Designing an antibody Fv against an Mga helix-turn-helix regulator

A helical surface that mixes charged side chains with small nonpolar patches poses a chemical problem: a binder must cover the greasy parts while compensating any polar groups it cuts off from water. Here that surface belongs to the helix-turn-helix Mga DNA-binding trans-acting positive regulator from Thermoprotei, possibly a single domain of it, and the binder is an antibody Fv.

Target sequence: MERKKEILELLIKEGELPTNEIVKKTNLSHSQVFYALKLLQRDGLIREIKRGKVAYWKASDNAQEALKALEQEVKEEVMEGEETTGET

Starting design: VH: QVQLVQSGAEVKKPGSSVKVSCKASGYNFGFYTISWVRQAPGQGLEYLGIIYILNDLTNYNEKFKGRVTITADKSTSTAYMELSSLRSEDTAVYYCARHFHLLDSGDAWQDVWGQGTMVTVSS VL: DVVMTQSPLSLPVTLGQPASISCRSSQSDVDDDGDDNLYWFQQRPGQSPRRLIYETSNRDSGVPDRFSGSGSGTDFTLKISRVEAEDVGVYYCMQIDFYLSTFGQGTKLEIK

Predicted starting complex, target first:
């Protein structure tokens, strides 16, 4: 999950990038990057763009809003769990 | 509060179809998944399929080859599972669940299940 | 397709004693982060299932610390250090594949 978030944020910031540039910019292994890209693609947060023989990756149009919503929901769920355990 | 509420019990004849609804509330429905799982009386859990709602990607258990269809309506935050060509063996409680996708940050993510929908297939 | 095999299928246990449930996957499901995608669920009589353990060994919020998960590769274990009456139910392991998940057959835990 943390690797998915890092790569998604990178693509939102940089626009479209090929896999090898993502590897260079994240200091992750090629296999770590590839797996995270496939998870992000499955989730609908990125899409593949072919430019000639090279595959580029780009965040989908709603990816920034999706990331913010997911982070806010996780934050709220953690706070609710802490509050309920504190009551009894 | 995250909640999944399913449609009510159904009694169906063999050869017909059933469509079960699953209404989500308390979270951003479009950014998560909905899975469908069934449990025949006295039996274990059986995974039917999943929808990734953001892009409408679906995957189905091959056992149900062509009989199951999972859809979602983002405007109503509702997922649906339709099972066609019903047989007596399809008698089961059908559950929807949201139990993906998790941050690496431990227990920040809570698994949520609907209450279940009994579907009885009899002549 | 992945096949998940649980052992035992029926587990009578004396109150206060430990219990151990085994789950074996027909193929390894380790992501590139090195975490296994194995989950444990509990279903109490008459209730919807609930998640107990995520990613092999992490307890969900509100799950007592007497529950622990371990394992790697294809072999996984759920342990209950001291069984209590509220632990009666059926326990399922589940492995997440890329697109789909697969449940084990279930282990029925009973107080003898």
């Amino acid at each position: 999950m943390e690797r998915k978030k890092e790569i998604l944020e990178l693509l939102i910031k940089e626009g479209e990038l090929p896999t090898n540039e993502i590897v260079k910019k994240t200091n992750l292994s090629h296999s770590q990057v590839f797996y995270a890209l496939k998870l992000l693609q499955r989730d609908g947060l990125i899409r593949e763009i072919k430019r000639g023989k090279v595959a580029y990756w780009k965040a989908s149009d709603n990816a920034q809003e999706a990331l913010k919503a997911l982070e806010q929901e996780v934050k709220e769920e953690v706070m609710e769990g802490e509050e309920t355990t504190g009551e009894t | 509060q995250v909640q999944l509420v399913q449609s009510g019990a159904e009694v169906k004849k063999p050869g017909s179809s059933v469509k079960v609804s699953c209404k989500a509330s308390g979270y951003n429905f479009g950014f998560y998944t909905i899975s469908w799982v069934r449990q025949a009386p006295g039996q274990g859990l059986e995974y039917l399929g999943i929808i990734y709602i953001l892009n409408d990607l679906t995957n189905y258990n091959e056992k149900f080859k062509g009989r199951v269809t999972i859809t979602a309506d983002k405007s109503t935050s509702t997922a649906y599972m339709e099972l066609s060509s019903l047989r007596s063996e399809d008698t089961a409680v059908y559950y929807c669940a949201r139990h993906f996708h998790l941050l690496d940050s431990g227990d920040a993510w809570q698994d949520v299940w609907g209450q279940g929908t009994m579907v009885t297939v009899s002549s | 397709d992945v096949v998940m095999t649980q052992s035992p299928l029926s587990l009578p246990v004396t109150l206060g004693q430990p219990a151990s449930i085994s789950c074996r996957s027909s193929q390894s499901d380790v992501d590139d982060d090195g975490d296994d995608n194995l989950y444990w669920f509990q279903q109490r009589p008459g209730q919807s299932p609930r998640r107990l353990i995520y990613e092999t060994s992490n307890r969900d919020s509100g799950v007592p610390d007497r529950f622990s998960g371990s394992g790697s590769g294809t072999d996984f274990t759920l342990k209950i250090s001291r069984v209590e009456a509220e632990d009666v139910g059926v326990y399922y392991c589940m492995q997440i594949d890329f697109y789909l998940s697969t449940f084990g057959q279930g282990t029925k835990l009973e107080i003898k």

All structures and outcomes here are computed predictions, and real binding may differ. Numbering runs sequentially along each chain. Binder residues are marked heavy-chain or light-chain, and all other numbered residues are the target's. Each mutant is made from, and compared with, the best design so far, called the template.

The first mutant changes heavy-chain tryptophan 109 to tyrosine and light-chain phenylalanine 98 to proline. The tryptophan grazes the target's Val74 and Glu77, while the phenylalanine rests against Tyr35, Lys38, Leu39 and Arg42, its backbone hydrogen bonding to Arg42. A colleague expects poorer binding: does the prediction agree?

Yes, predicted binding is weaker, and the template stays. No reliable bound structure emerges, so contacts cannot explain the loss or divide it between the edits.

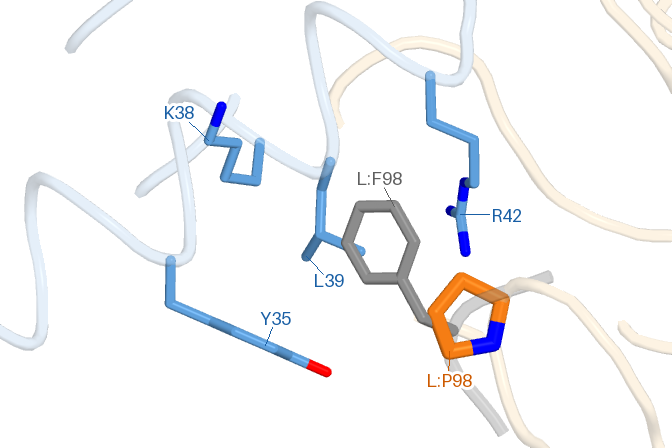
Light-chain phenylalanine 98 to proline is overlaid on the template's pose, with the old side chain gray, the new one orange, and target Tyr35, Lys38, Leu39 and Arg42 blue. These views use one predicted model apiece and draw its polar contacts as dashes; some don't hold up in repeat predictions, and the text doesn't count them.

Say we change heavy-chain asparagine 28 to threonine and heavy-chain glutamine 110 to lysine. The asparagine, in CDR-H1, lies against Ala69 and Glu73 and hydrogen bonds to Glu73 through both backbone and side chain. The glutamine, in CDR-H3, just brushes Glu77. Gain, loss, or no real change?

A predicted gain, and both edits enter the template. Threonine keeps the bonds to Glu73 without the packing, and the lysine's backbone bonds to Glu77. Elsewhere, heavy-chain Asn55 gains a bond to the Gln41 backbone and light-chain Tyr99 leaves Arg42. The added hydrogen bonds may help, but neither edit can be credited alone.

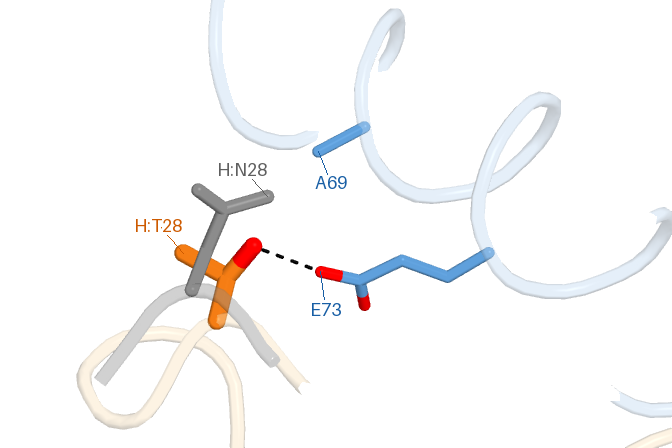
Heavy-chain asparagine 28 to threonine is shown beside target Ala69 and Glu73.

In CDR-H2, heavy-chain Leu57 makes only glancing contact with Arg42. Does changing this leucine to asparagine strengthen the binder's hold?

Yes, modelled binding strengthens, and the edit is carried forward. Asparagine hydrogen bonds to the Arg42 backbone and heavy-chain Tyr52 now meets Asp43, although heavy-chain Thr28 loses its side-chain bond to Glu73. A small amide probably suits this spot because it can pair with exposed backbone, as a hydrocarbon cannot.

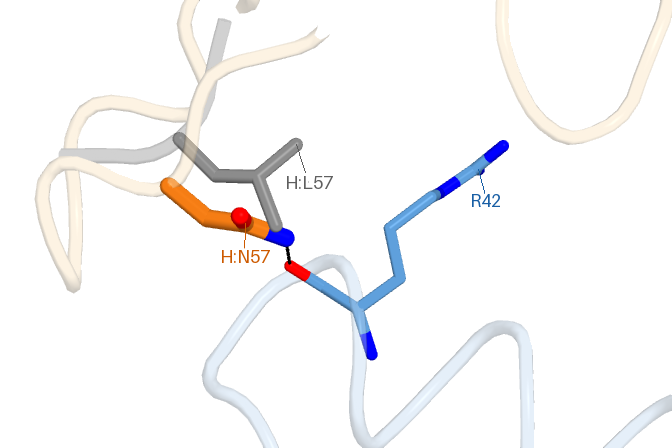
Heavy-chain leucine 57 to asparagine is shown with target Arg42.

Another mutant combines heavy-chain asparagine 55 to tyrosine with heavy-chain histidine 101 to threonine. The asparagine, in CDR-H2, bonds to the Arg42 backbone and sits against the loop residue Gly44. The histidine, in CDR-H3, scarcely reaches Met1. Which better describes this mutant, a stronger binder than the template or a weaker one?

A far weaker one, by prediction, and it is set aside. No dependable pose is found. A bulky ring may not fit so near the target's backbone, but the histidine edit could also contribute.

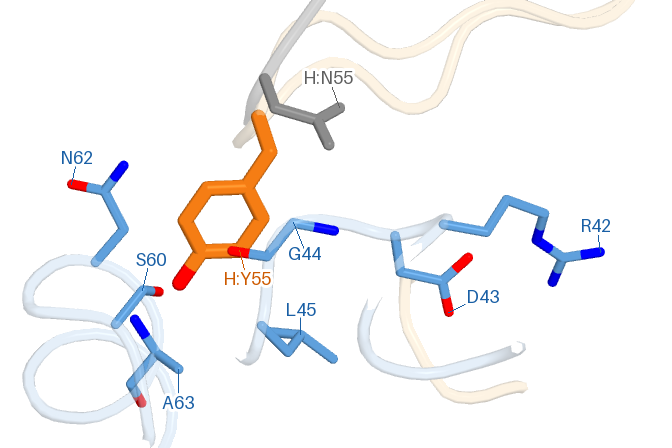
Heavy-chain asparagine 55 to tyrosine is overlaid on the template's pose near target Arg42, Asp43, Gly44 and Leu45.

Heavy-chain Asn57 hydrogen bonds to the Arg42 backbone. Tighter or looser binding after changing this asparagine to tyrosine?

Looser, as computed, so asparagine stays. The ring leans on Arg42 without the hydrogen bond, heavy-chain Asn55 loses its own bond to that backbone, and heavy-chain Leu54 parts from Leu45. As with leucine, side-chain contact seems a poor substitute for a well-placed amide.

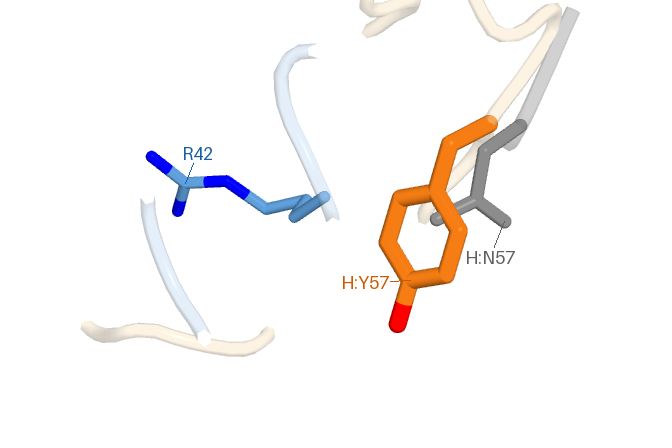
Heavy-chain asparagine 57 to tyrosine is shown by target Arg42, with the template overlaid on the mutant's pose.

In CDR-L1, light-chain Asp33 bonds to the Met1 backbone and lies against Arg3. Is it true, as a colleague thinks, that changing this aspartate to asparagine weakens binding?

No, predicted binding is comparable, and the template is unchanged. The asparagine contacts Arg3 and Tyr35, and its backbone bonds to Arg3. One set of contacts apparently replaces another, suggesting that the negative charge is dispensable.

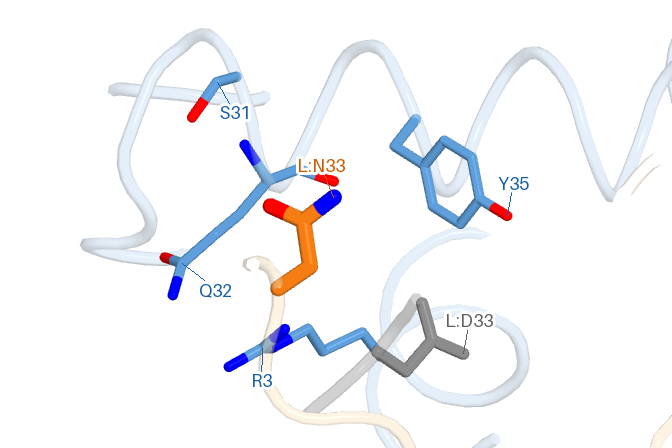
Light-chain aspartate 33 to asparagine is shown in the mutant's pose with target Arg3, Ser31, Gln32 and Tyr35.

Suppose we change heavy-chain tyrosine 52 to isoleucine. This CDR-H2 tyrosine hydrogen bonds to Arg42 and presses against both Arg42 and Asp43. Gain, loss, or no real change?

A predicted loss, so tyrosine is retained. Isoleucine still touches Arg42 but gives up the hydrogen bond and Asp43. Heavy-chain Asn57, Thr58 and Asn59 make new contacts with Arg42, while light-chain Phe98 loses its bond to it and heavy-chain Asn55 leaves Gly44. The tyrosine's ring and hydroxyl may hold the arginine in a position that suits the surrounding loops.

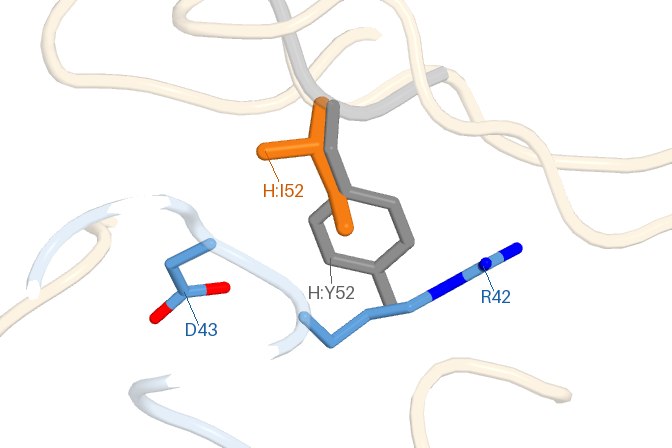
Heavy-chain tyrosine 52 to isoleucine is shown in the mutant's pose with target Arg42 and Asp43.

Heavy-chain Asn55 bonds to the Arg42 backbone and nestles against Gly44. Does changing this asparagine to arginine strengthen the hold on the target?

No, binding is predicted to be much weaker, and the edit is dropped. Without a trustworthy pose there are no new contacts to read. Arginine can donate hydrogen bonds, but it is plausibly too long for a place that a short amide fills.

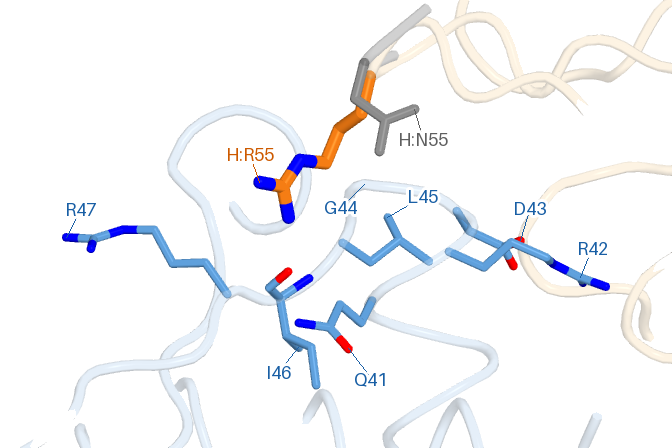
Heavy-chain asparagine 55 to arginine is overlaid on the template's pose beside target Gln41 through Arg47.

Now take light-chain phenylalanine 98 to proline by itself. The CDR-L3 ring covers Tyr35, Lys38, Leu39 and Arg42 along one helix, and the residue's backbone bonds to Arg42. Is this mutant a stronger binder than the template, or a weaker one?

A weaker one in the prediction, so phenylalanine stays. Proline preserves the backbone bond but lies against Tyr35 alone. The lost coverage probably outweighs a bond regained between heavy-chain Thr28 and Glu73.

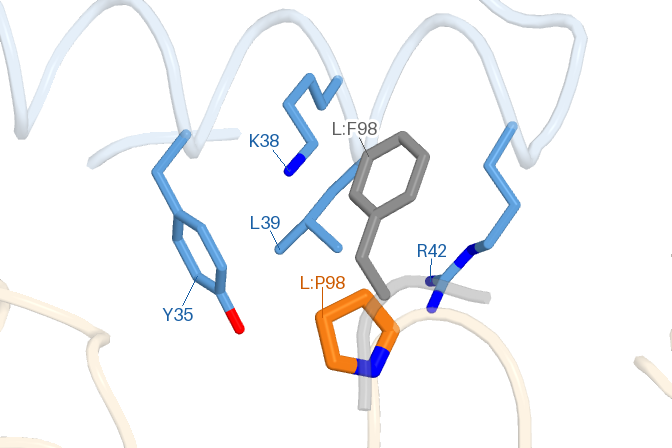
Light-chain phenylalanine 98 to proline is shown with target Tyr35, Lys38, Leu39 and Arg42.

In CDR-H3, heavy-chain Asp104 only skims Met1. Tighter or looser binding after changing this aspartate to phenylalanine?

Neither, really: computed binding is about the same, and the template stands. The ring reaches Lys5, Leu70 and Glu71, heavy-chain Leu103 meets Lys4, and heavy-chain Thr28 regains its bond to Glu73. These added contacts leave the lack of improvement unexplained.

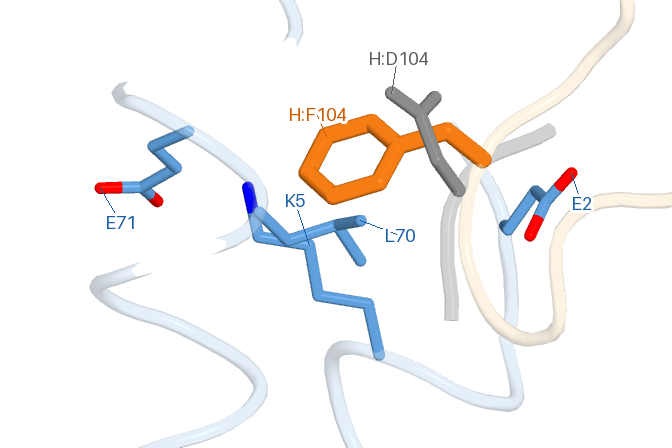
Heavy-chain aspartate 104 to phenylalanine is shown in the mutant's pose with target Glu2, Lys5, Leu70 and Glu71.

Consider heavy-chain serine 105 to tyrosine together with light-chain aspartate 35 to valine. The serine, in CDR-H3, touches Met1, and the aspartate, in CDR-L1, bonds to the Met1 backbone. A colleague suspects this mutant binds more poorly. Is that so?

No, binding is expected to be similar, and neither edit is kept. Tyrosine stays on Met1 and adds a hydrogen bond to Arg42, valine finds no lasting contact, and heavy-chain Thr28 recovers its bond to Glu73. Gains and losses may cancel.

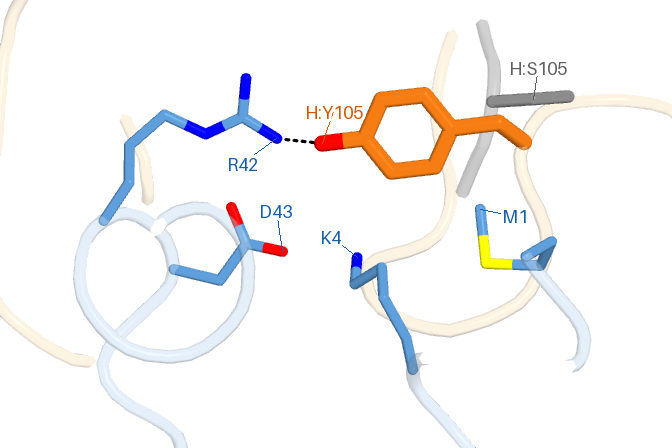
Heavy-chain serine 105 to tyrosine is shown with target Met1, Lys4, Arg42 and Asp43.

Say we change light-chain phenylalanine 98 to tyrosine, adding a hydroxyl to the ring that spans Tyr35, Lys38, Leu39 and Arg42. Gain, loss, or no real change?

A modelled loss, leaving the template as it is. The new ring loses Tyr35, though its other contacts persist and heavy-chain Thr28 regains its bond to Glu73. The hydroxyl may need room or a polar partner, shifting the ring away from part of the patch.

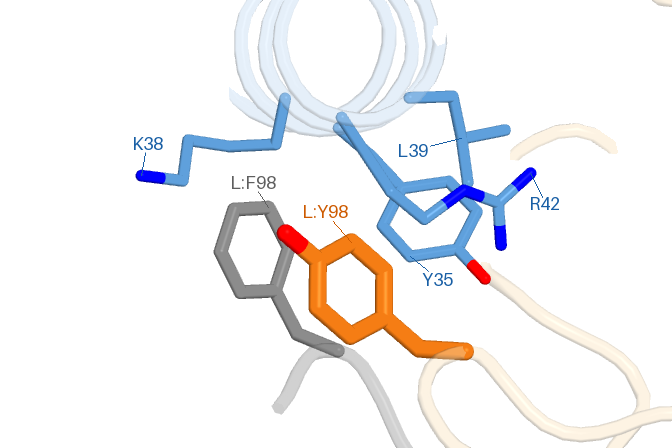
Light-chain phenylalanine 98 to tyrosine is shown against target Tyr35, Lys38, Leu39 and Arg42.

Changing heavy-chain asparagine 55 to leucine puts a nonpolar side chain of similar size where the amide meets Gly44 and the Arg42 backbone. Does this strengthen binding?

No, predicted binding falls sharply, with no credible pose, and asparagine remains. Bulk alone is therefore an unlikely explanation at this position. Taken with the arginine and tyrosine mutants, the result suggests a need for both compactness and hydrogen bonding.

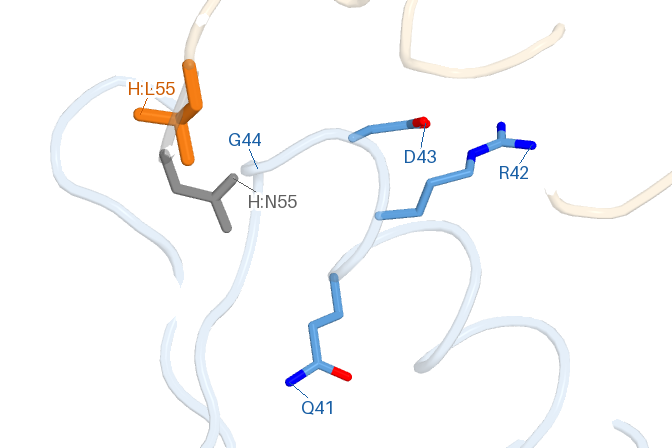
Heavy-chain asparagine 55 to leucine is shown with target Gln41, Arg42, Asp43 and Gly44.

Changing light-chain phenylalanine 98 to tryptophan enlarges the ring lying across Tyr35, Lys38, Leu39 and Arg42. Which describes the result, a stronger binder or a weaker one?

A weaker one, as modelled, and it is not kept. Tryptophan retains the backbone bond to Arg42 but no longer lies against that residue, while heavy-chain Thr28 again recovers its bond to Glu73. Proline, tyrosine and tryptophan each surrender part of the patch, so phenylalanine's shape seems the closest match.

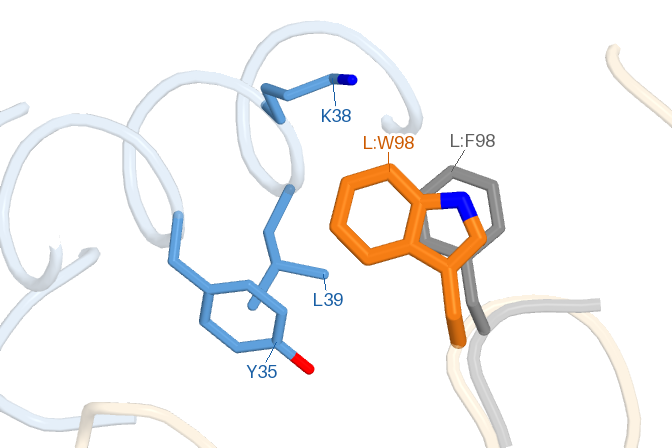
Light-chain phenylalanine 98 to tryptophan is shown in the mutant's pose with target Tyr35, Lys38 and Leu39.

In the current template, heavy-chain Trp109 of CDR-H3 has no consistent contact with the target. Tighter or looser binding after changing this tryptophan to leucine?

Tighter, by prediction, and the edit joins the template. Leucine settles against Val74 and Glu77. Hydrogen bonds also appear from heavy-chain Thr28 to Glu73, heavy-chain His101 to the Ala66 backbone, and light-chain Asp32 to the Lys4 backbone. The smaller aliphatic side chain may let the loop sit closer to the helix.

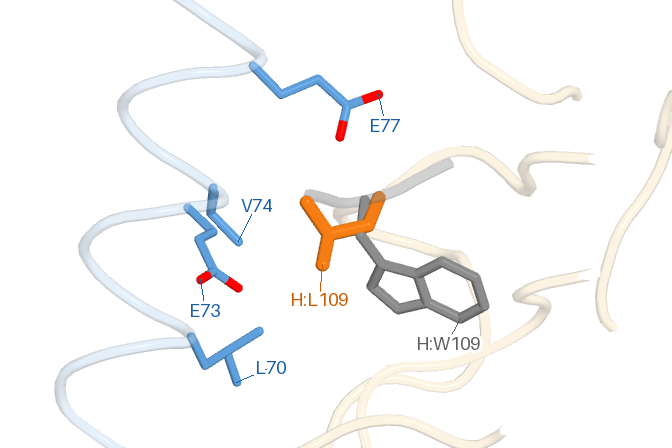
Heavy-chain tryptophan 109 to leucine is shown in the mutant's pose with target Leu70, Glu73, Val74 and Glu77.

This mutant is the best design overall. Its edits are all in the heavy chain: asparagine 28 to threonine, leucine 57 to asparagine, tryptophan 109 to leucine and glutamine 110 to lysine. It is predicted to bind far better than the starting design, with moderate confidence in the modelled interface.

Final design: VH: QVQLVQSGAEVKKPGSSVKVSCKASGYTFGFYTISWVRQAPGQGLEYLGIIYILNDNTNYNEKFKGRVTITADKSTSTAYMELSSLRSEDTAVYYCARHFHLLDSGDALKDVWGQGTMVTVSS VL: DVVMTQSPLSLPVTLGQPASISCRSSQSDVDDDGDDNLYWFQQRPGQSPRRLIYETSNRDSGVPDRFSGSGSGTDFTLKISRVEAEDVGVYYCMQIDFYLSTFGQGTKLEIK

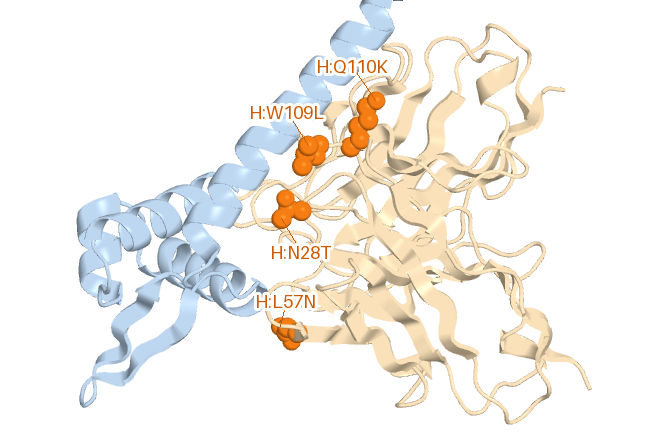
The whole final complex is shown with the target pale blue, the binder pale orange, and side chains that differ from the start as orange spheres.

The predictions favor a precise fit around the target's Arg42 and the loop just beyond it. That means short amides at heavy-chain 55 and 57 to bond with the backbone, tyrosine at heavy-chain 52 to engage the arginine, and phenylalanine at light-chain 98 to span the helix from Tyr35 to Arg42. Along the helix bearing Glu73, Val74 and Glu77, they favor leucine at heavy-chain 109, plus heavy-chain Thr28 and Lys110, which are tested only as a pair. Heavy-chain Phe31, Leu54, Leu102 and Leu103 supply further nonpolar contact, and light-chain Asp32 bonds to the target's N-terminal backbone, though none of these is varied.

The predictions argue most strongly against long or nonpolar replacements at heavy-chain 55, and also against leucine or tyrosine at heavy-chain 57, isoleucine at heavy-chain 52, and reshaping the ring at light-chain 98. Aromatic rings at heavy-chain 104 or 105, the latter tested alongside another edit, bring no expected benefit. On this surface, the predictions reward matched shape and well-placed hydrogen bonds over added bulk.